User: How does a small helical protein grip a site where greasy side chains, glycine-rich backbone and charged loops lie side by side? The target is an ABM domain-containing protein from an Acidobacteriota bacterium, and the binder is a 78-residue minibinder.

Target: MFAGLFLVSLFIVSGGGAQQFPADSEKPVWTMESIKVKPEMFGFTLGHLDDNWMREREEAKRQGAVVSYYRIAEEGNGDSDRSIVLLTEFKNPVAYGTREELFASIRKQRKKLPNNTPGVVRLGRLEDLYEAMTTRVFRDYSDMDNVRLRLLSKK

Starting binder: SAEAAIERARRALEENAPSIPPGRLADKRKRFEEIVEFYRMVINGEDGDDDDLDPAAVQARLNFLQREAEDLTRVILQ

Backbone model:
Amino acid sequence: MFAGLFLVSLFIVSGGGAQQFPADSEKPVWTMESIKVKPEMFGFTLGHLDDNWMREREEAKRQGAVVSYYRIAEEGNGDSDRSIVLLTEFKNPVAYGTREELFASIRKQRKKLPNNTPGVVRLGRLEDLYEAMTTRVFRDYSDMDNVRLRLLSKK
Amino acid sequence: SAEAAIERARRALEENAPSIPPGRLADKRKRFEEIVEFYRMVINGEDGDDDDLDPAAVQARLNFLQREAEDLTRVILQ
Repeated sequence: MFAGLFLVSLFIVSGGGAQQFPADSEKPVWTMESIKVKPEMFGFTLGHLDDNWMREREEAKRQGAVVSYYRIAEEGNGDSDRSIVLLTEFKNPVAYGTREELFASIRKQRKKLPNNTPGVVRLGRLEDLYEAMTTRVFRDYSDMDNVRLRLLSKK
Repeated sequence: SAEAAIERARRALEENAPSIPPGRLADKRKRFEEIVEFYRMVINGEDGDDDDLDPAAVQARLNFLQREAEDLTRVILQ
């Protein structure tokens, strides 16, 4: 047991530089999806998000993988192109890393729920409704990380 | 109804087309075409994988299309 633990400890030390989030593996991961909607397609985009993205996040929240989610939109009038920002807080890096499997599983169960998305013109693709989409990933830094940064500023 | 709202949007678009800048007119025509196409899919039960929608889902889609057509009319008439 101790010899096996010692070998495991050596692996941990050897791989320390390759670890992504060793001390903060239990901290949330945020994603921000920014959508620039095609002219006149704002209502269809909201409808598609209502029936797909929002439903998936609500179920993922019920299952505990998603802590919070928000859809916010740029104010605008008429036929202006508008931005929509989709925010998801995943519980931790594991929940984030397995999110595609989770959402695929949720979509398989979706047959029991109403599907009223208007964006499913023929193939049901959100990408037909926007001009651009970007995704950024954010981490919640711990106070321990901030302590190391404060040491750099003790002049 | 969704059908009535779509017909009102069609008339508004046709009657106001000369007064709408060509680029904006093209965008509004595309929006109208999407409304009509989705309406036909809902009415005819056509889709890819989701044809087995329950009646509440069908009604929700019709309600959405009615609101979209009404909003298009409102935007055209502003």

Expert: It has to cover nonpolar surface without stranding polar groups away from water. Binder helices 2 and 3 face the target's helical G43 and F44, flanked by loops carrying P39 to M41, D79, and P118 to L123. Every structure and effect here is a prediction, with no binding measurements behind it.

User: On binder helix 2, R31 rests against target E40 in a salt bridge, while E37 has no steady contact. What do R31D and E37M together do to the strength of the complex?

Expert: They are predicted to weaken it greatly, leaving no reliable binding pose. Aspartate would put a negative charge beside the target's glutamate, a plausible cause, although the two mutations are not separated.

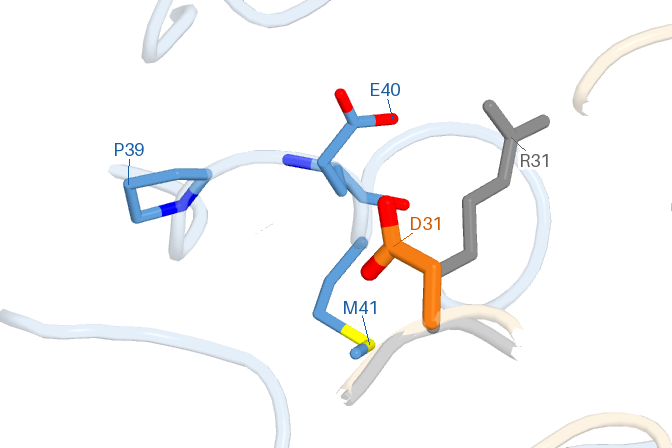
R31D overlaid on the earlier pose near target P39, E40 and M41, with the old side chain gray, the new one orange and target residues blue. Dashes in these pictures mark polar contacts in a single prediction; the description keeps to bonds found in a majority of the models.

User: Binder F38, also on helix 2, only grazes target V120. Would F38N be an upgrade for binding?

Expert: Yes, a predicted upgrade, and it becomes the working design. N38 lies against target F44 and L123, and binder K28 gains packing against target E40. The smaller, polar side chain may fit where the ring achieved little.

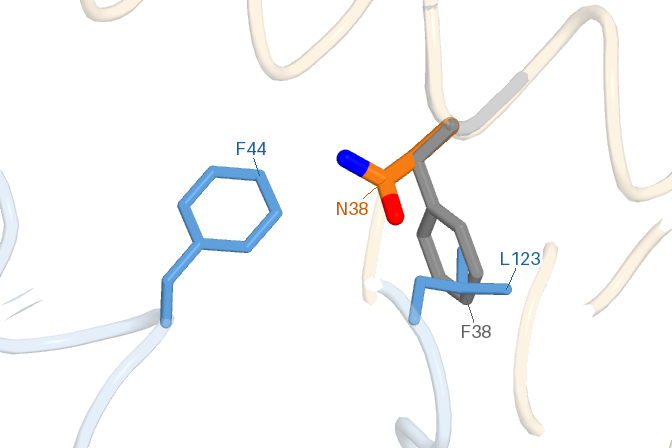
F38N with target F44 and L123, the old binder overlaid on the new pose.

User: D47, in a binder loop, makes no lasting target contact. Is the D47G variant a poorer binder than the working design?

Expert: No, it is modelled as equivalent and is not kept. The glycine just brushes target L123, so the aspartate seems to contribute little.

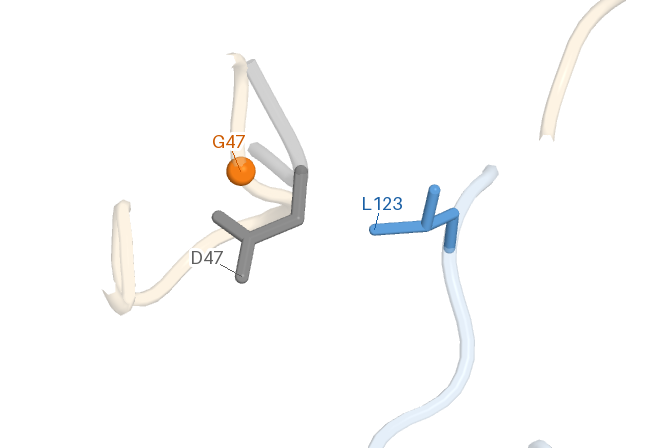
D47G with target L123.

User: K28 on binder helix 2 packs against target E40 and forms salt bridges with E40 and D79. What does K28R do to the complex?

Expert: It weakens it sharply in the prediction. Arginine keeps both interactions with E40 but loses D79, while binder K30 gains contact with target M41. The broader guanidinium group may fit less well, though these modest shifts hardly explain so large a drop.

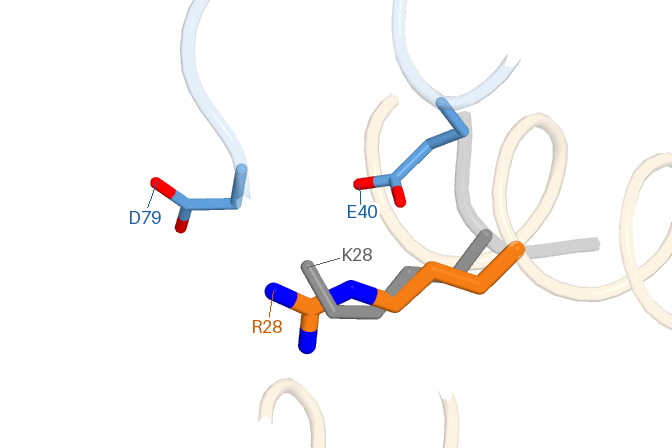
K28R with target E40 and D79.

User: Binder E34 on helix 2 touches target F44, and N38 touches F44 and L123. Suppose someone swaps in E34D and N38F. Is that an upgrade?

Expert: No, a large computed downgrade. D34 still meets F44, but F38 sits against V121 and L123 instead. Binder D27 loses target P39, and binder L65 loses F44. Restoring phenylalanine undoes the earlier gain, and the shorter aspartate may add to the cost by holding its charge nearer the helix surface.

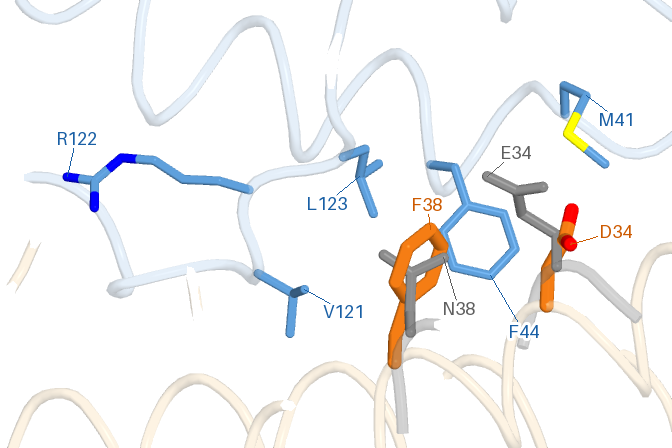
N38F and E34D with target M41, F44, V121, R122 and L123.

User: Binder D27 lies against target P39, next to K28 and its two salt bridges. Is the variant with D27N and K28F a poorer binder?

Expert: Yes, far poorer by prediction, with no dependable pose. Phenylalanine cannot pair with the target's E40 or D79, which is a likely problem, but the share due to D27N is unknown.

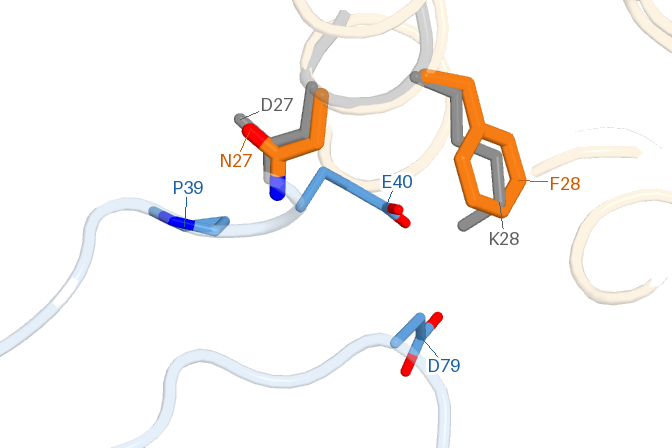
K28F and D27N overlaid on the earlier pose near target P39, E40 and D79.

User: V75 on binder helix 3 lightly touches target E40 and D79. What does V75T do to binding strength?

Expert: Nothing notable is predicted, so valine stays. Threonine has no steady target contact, suggesting that this position is peripheral.

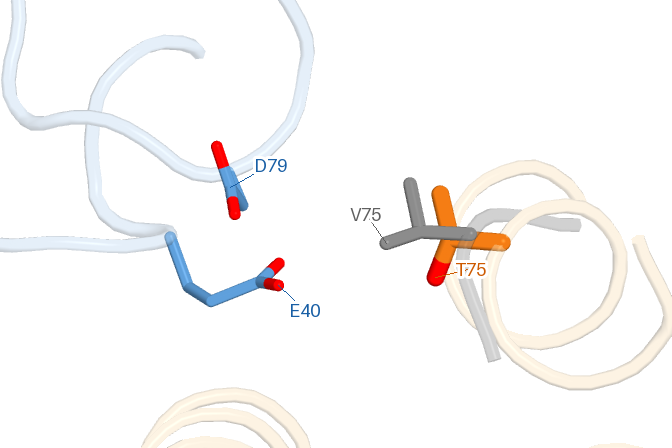
V75T with target E40 and D79.

User: Binder loop residue D51 touches target K111, and L65 on helix 3 touches target F44. Would D51S with L65M be an upgrade?

Expert: No, the modelled downgrade is large. S51 loses its target contact while M65 keeps F44. Binder K28 also stops packing against E40, and binder F64 leaves target G43. Either removing a negative charge near the lysine or replacing branched leucine with flexible methionine could unsettle the fit.

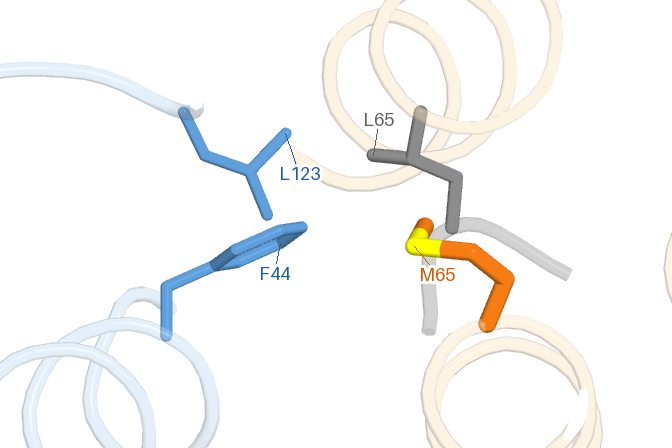
L65M with target F44 and L123.

User: The binder's own M41, on helix 2, just reaches target L123. Is the M41A variant a poorer binder?

Expert: No, it is expected to bind about equally, and the working design is unchanged. Alanine has no steady contact, so the long side chain looks dispensable. Binder K28 also loses its bridge to target D79 at no evident cost, which argues against that bridge alone explaining K28R.

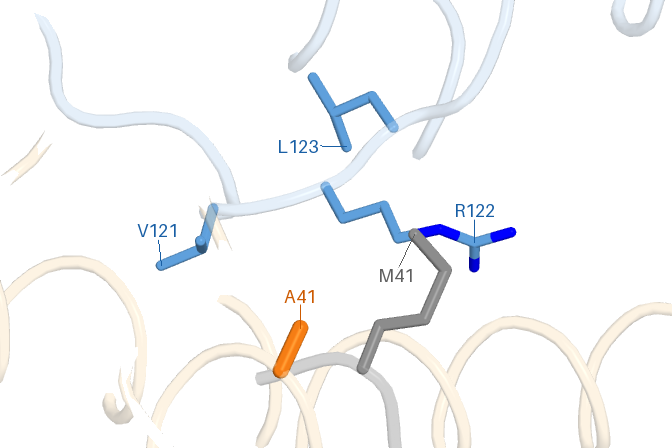
Binder M41A with target V121, R122 and L123.

User: Binder D27 touches target P39, and E68 on helix 3 lies over target G43 and F44. What do D27H and E68I do to the complex?

Expert: They weaken it severely in the model, and no convincing pose emerges. Histidine is bulkier than aspartate, and isoleucine branches close to the backbone, which might fit badly over the glycine. Neither can be singled out.

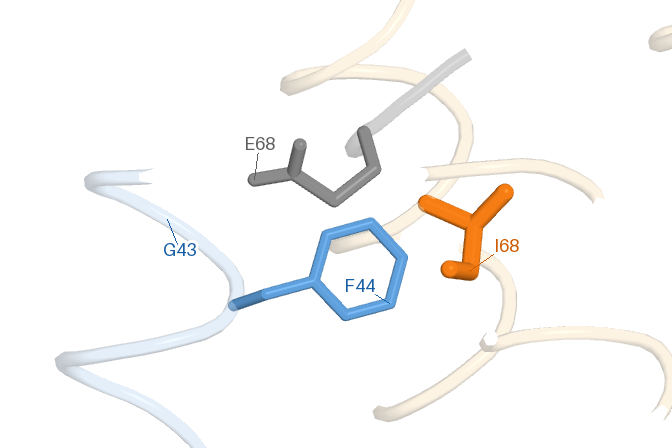
E68I overlaid on the earlier pose near target G43 and F44.

User: R61 on binder helix 3 rests on target V120. Would swapping in R61Y be an upgrade?

Expert: No, a steep predicted downgrade. Tyrosine reaches both V120 and V121, but binder N38 loses target F44. A rigid ring may follow this loop less well than a flexible arginine does, even while touching more of it.

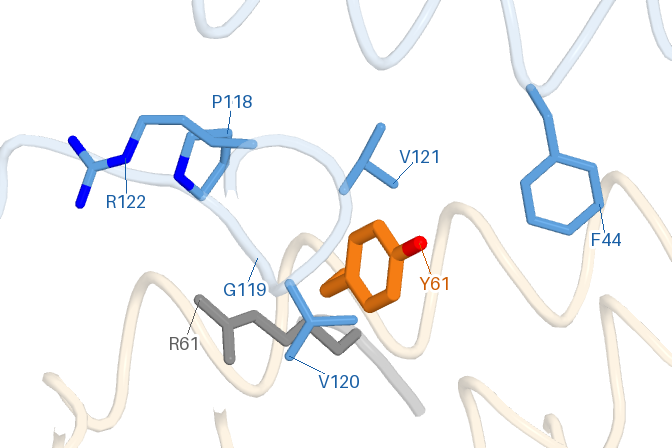
R61Y with target F44 and the P118 to R122 loop.

User: Binder N38 contacts target F44 and L123, while binder loop residue D52 skims target K111 and R122. Is the variant with N38M and D52K a poorer binder?

Expert: Yes, it is computed to be poorer. M38 keeps F44 but trades L123 for V121, K52 has no stable contact, and binder L65 loses F44. Losing the compact amide could matter, as could placing a positive charge near two basic target residues.

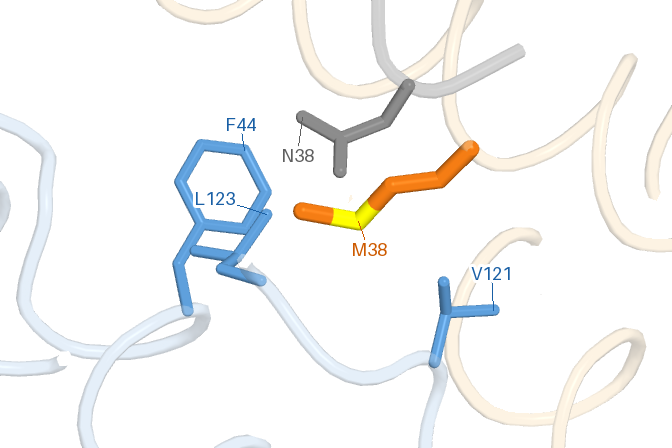
N38M with target F44, V121 and L123.

User: R24 on binder helix 2 forms a salt bridge with target D79, and binder D47 has no steady partner. What do R24E and D47A do to binding strength?

Expert: Predicted binding weakens greatly, and the pose becomes uncertain. Since position 47 tolerated glycine, the likelier cause is R24E turning attraction to D79 into repulsion.

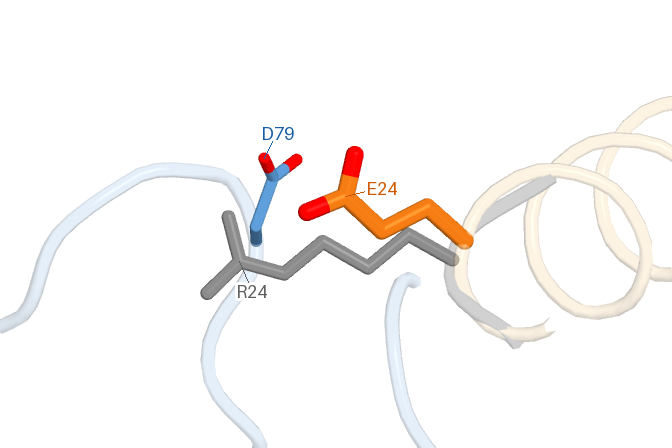
R24E with target D79.

User: Back to binder R31, with its packing and salt bridge to target E40. Would R31F alone be an upgrade?

Expert: No, a major downgrade in the prediction, again without a trustworthy pose. This time the mutation at 31 stands alone. Phenylalanine offers bulk without charge, so both replacements point to a need for a positive partner for E40.

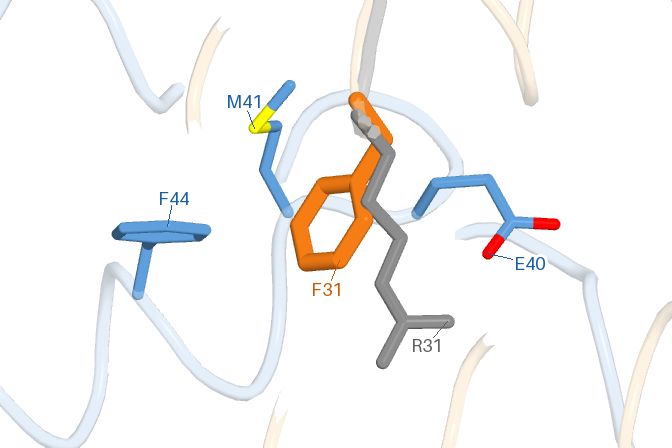
R31F overlaid on the earlier pose near target E40, M41 and F44.

User: Binder E34 lies against target F44, and binder M41 grazes target L123. Is the variant with E34L and M41A a poorer binder?

Expert: No, it is predicted to bind better, and both mutations join F38N in the working design. L34 keeps the F44 contact, and A41 now sits against target R122. M41A alone was neutral, so leucine probably supplies the gain by giving the ring a nonpolar neighbor, though the two may cooperate.

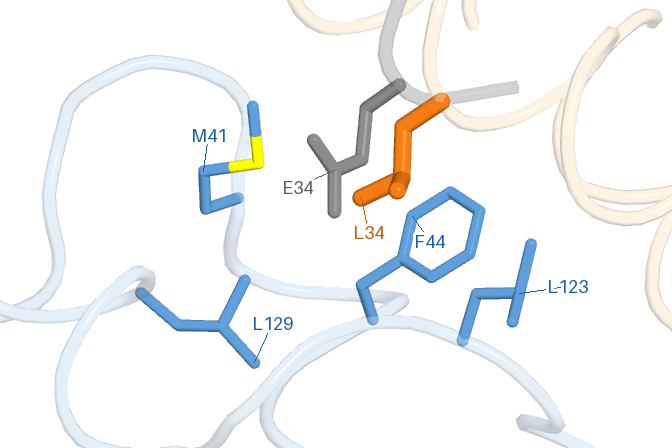
E34L with target M41, F44, L123 and L129.

User: In this working design, binder N38 packs against target L123 and hydrogen-bonds to the backbone of R122 and L123. What does N38A do to the complex?

Expert: It weakens the modelled binding and is not kept. Alanine only brushes target F44, and binder A41 loses R122, although binder K30 gains a salt bridge to target D128. Small size is apparently not enough. The amide's backbone bonds, which alanine, methionine and phenylalanine side chains cannot make, probably explain the preference for asparagine.

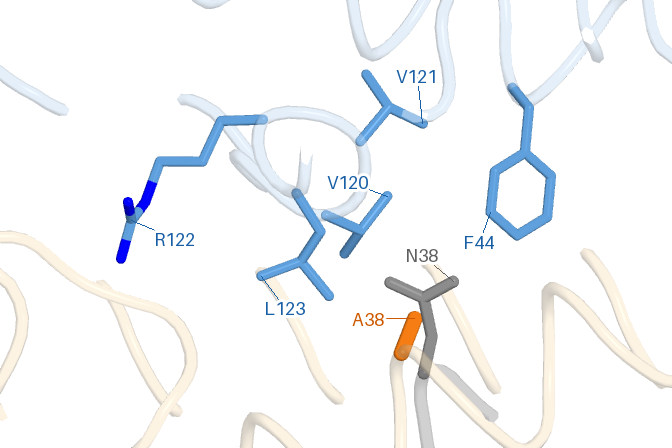
N38A with target F44 and V120 to L123.

User: Binder L34 packs against target F44. Would L34I be an upgrade?

Expert: No, a predicted downgrade. Isoleucine touches target M41 as well as F44, binder K30 pairs with target D128, and binder F64 reaches target G47. These added contacts don't explain the loss. Isoleucine's branching beside the backbone may suit the helix or the ring less well.

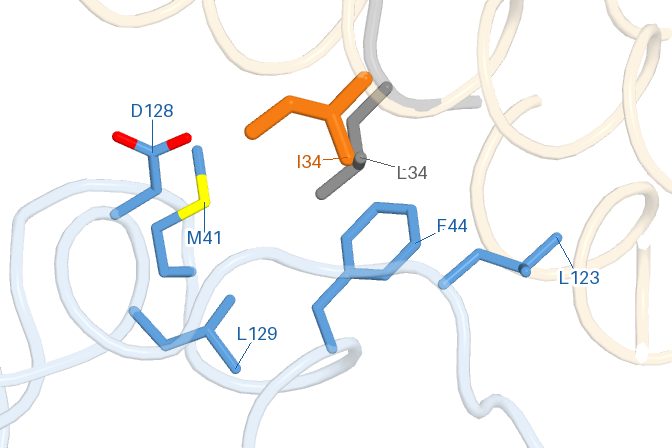
L34I with target M41, F44, L123, D128 and L129.

User: Which design comes out best overall?

Expert: The one carrying E34L, F38N and M41A. Its predicted binding is far better than the start's, with a confidently modelled interface.

Final binder: SAEAAIERARRALEENAPSIPPGRLADKRKRFELIVENYRAVINGEDGDDDDLDPAAVQARLNFLQREAEDLTRVILQ

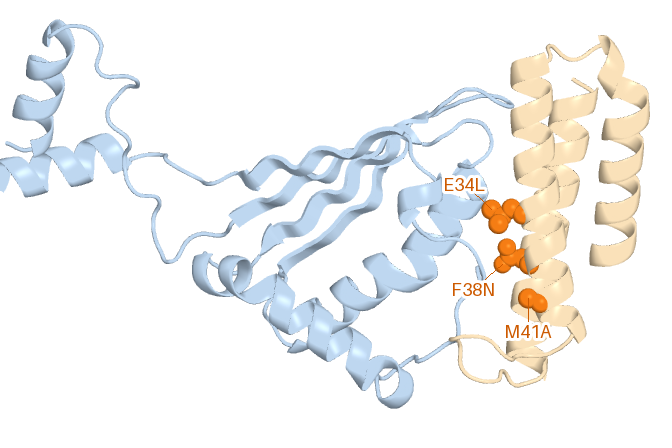
The whole final complex, with the target pale blue, the binder pale orange and side chains that differ from the start as orange spheres.

User: So what does this target want from a binder?

Expert: The predictions favor nonpolar cover for target F44, supplied by binder L34, I35 and F64, with E68 lying over target G43 and F44. At 34, leucine is preferred to isoleucine and probably to an acid.

Along the target's P118 to L123 loop, they favor side chains that can bond to backbone. In the final model, binder N38 bonds to R122 and L123, and binder R61 bonds to G119, despite lying near the like charge of R122. Binder E46 forms a salt bridge with R122, and alanine suffices at binder 41.

At the acidic edge, they favor binder K28 and R31 against target E40, and probably a positive residue at 24, although its bridge to D79 is absent from the final model. Binder 47 and 75 tolerate the changes tried. The predictions discourage aromatic rings at binder 31, 38 and 61, arginine at 28, and probably acids facing target E40 or D79.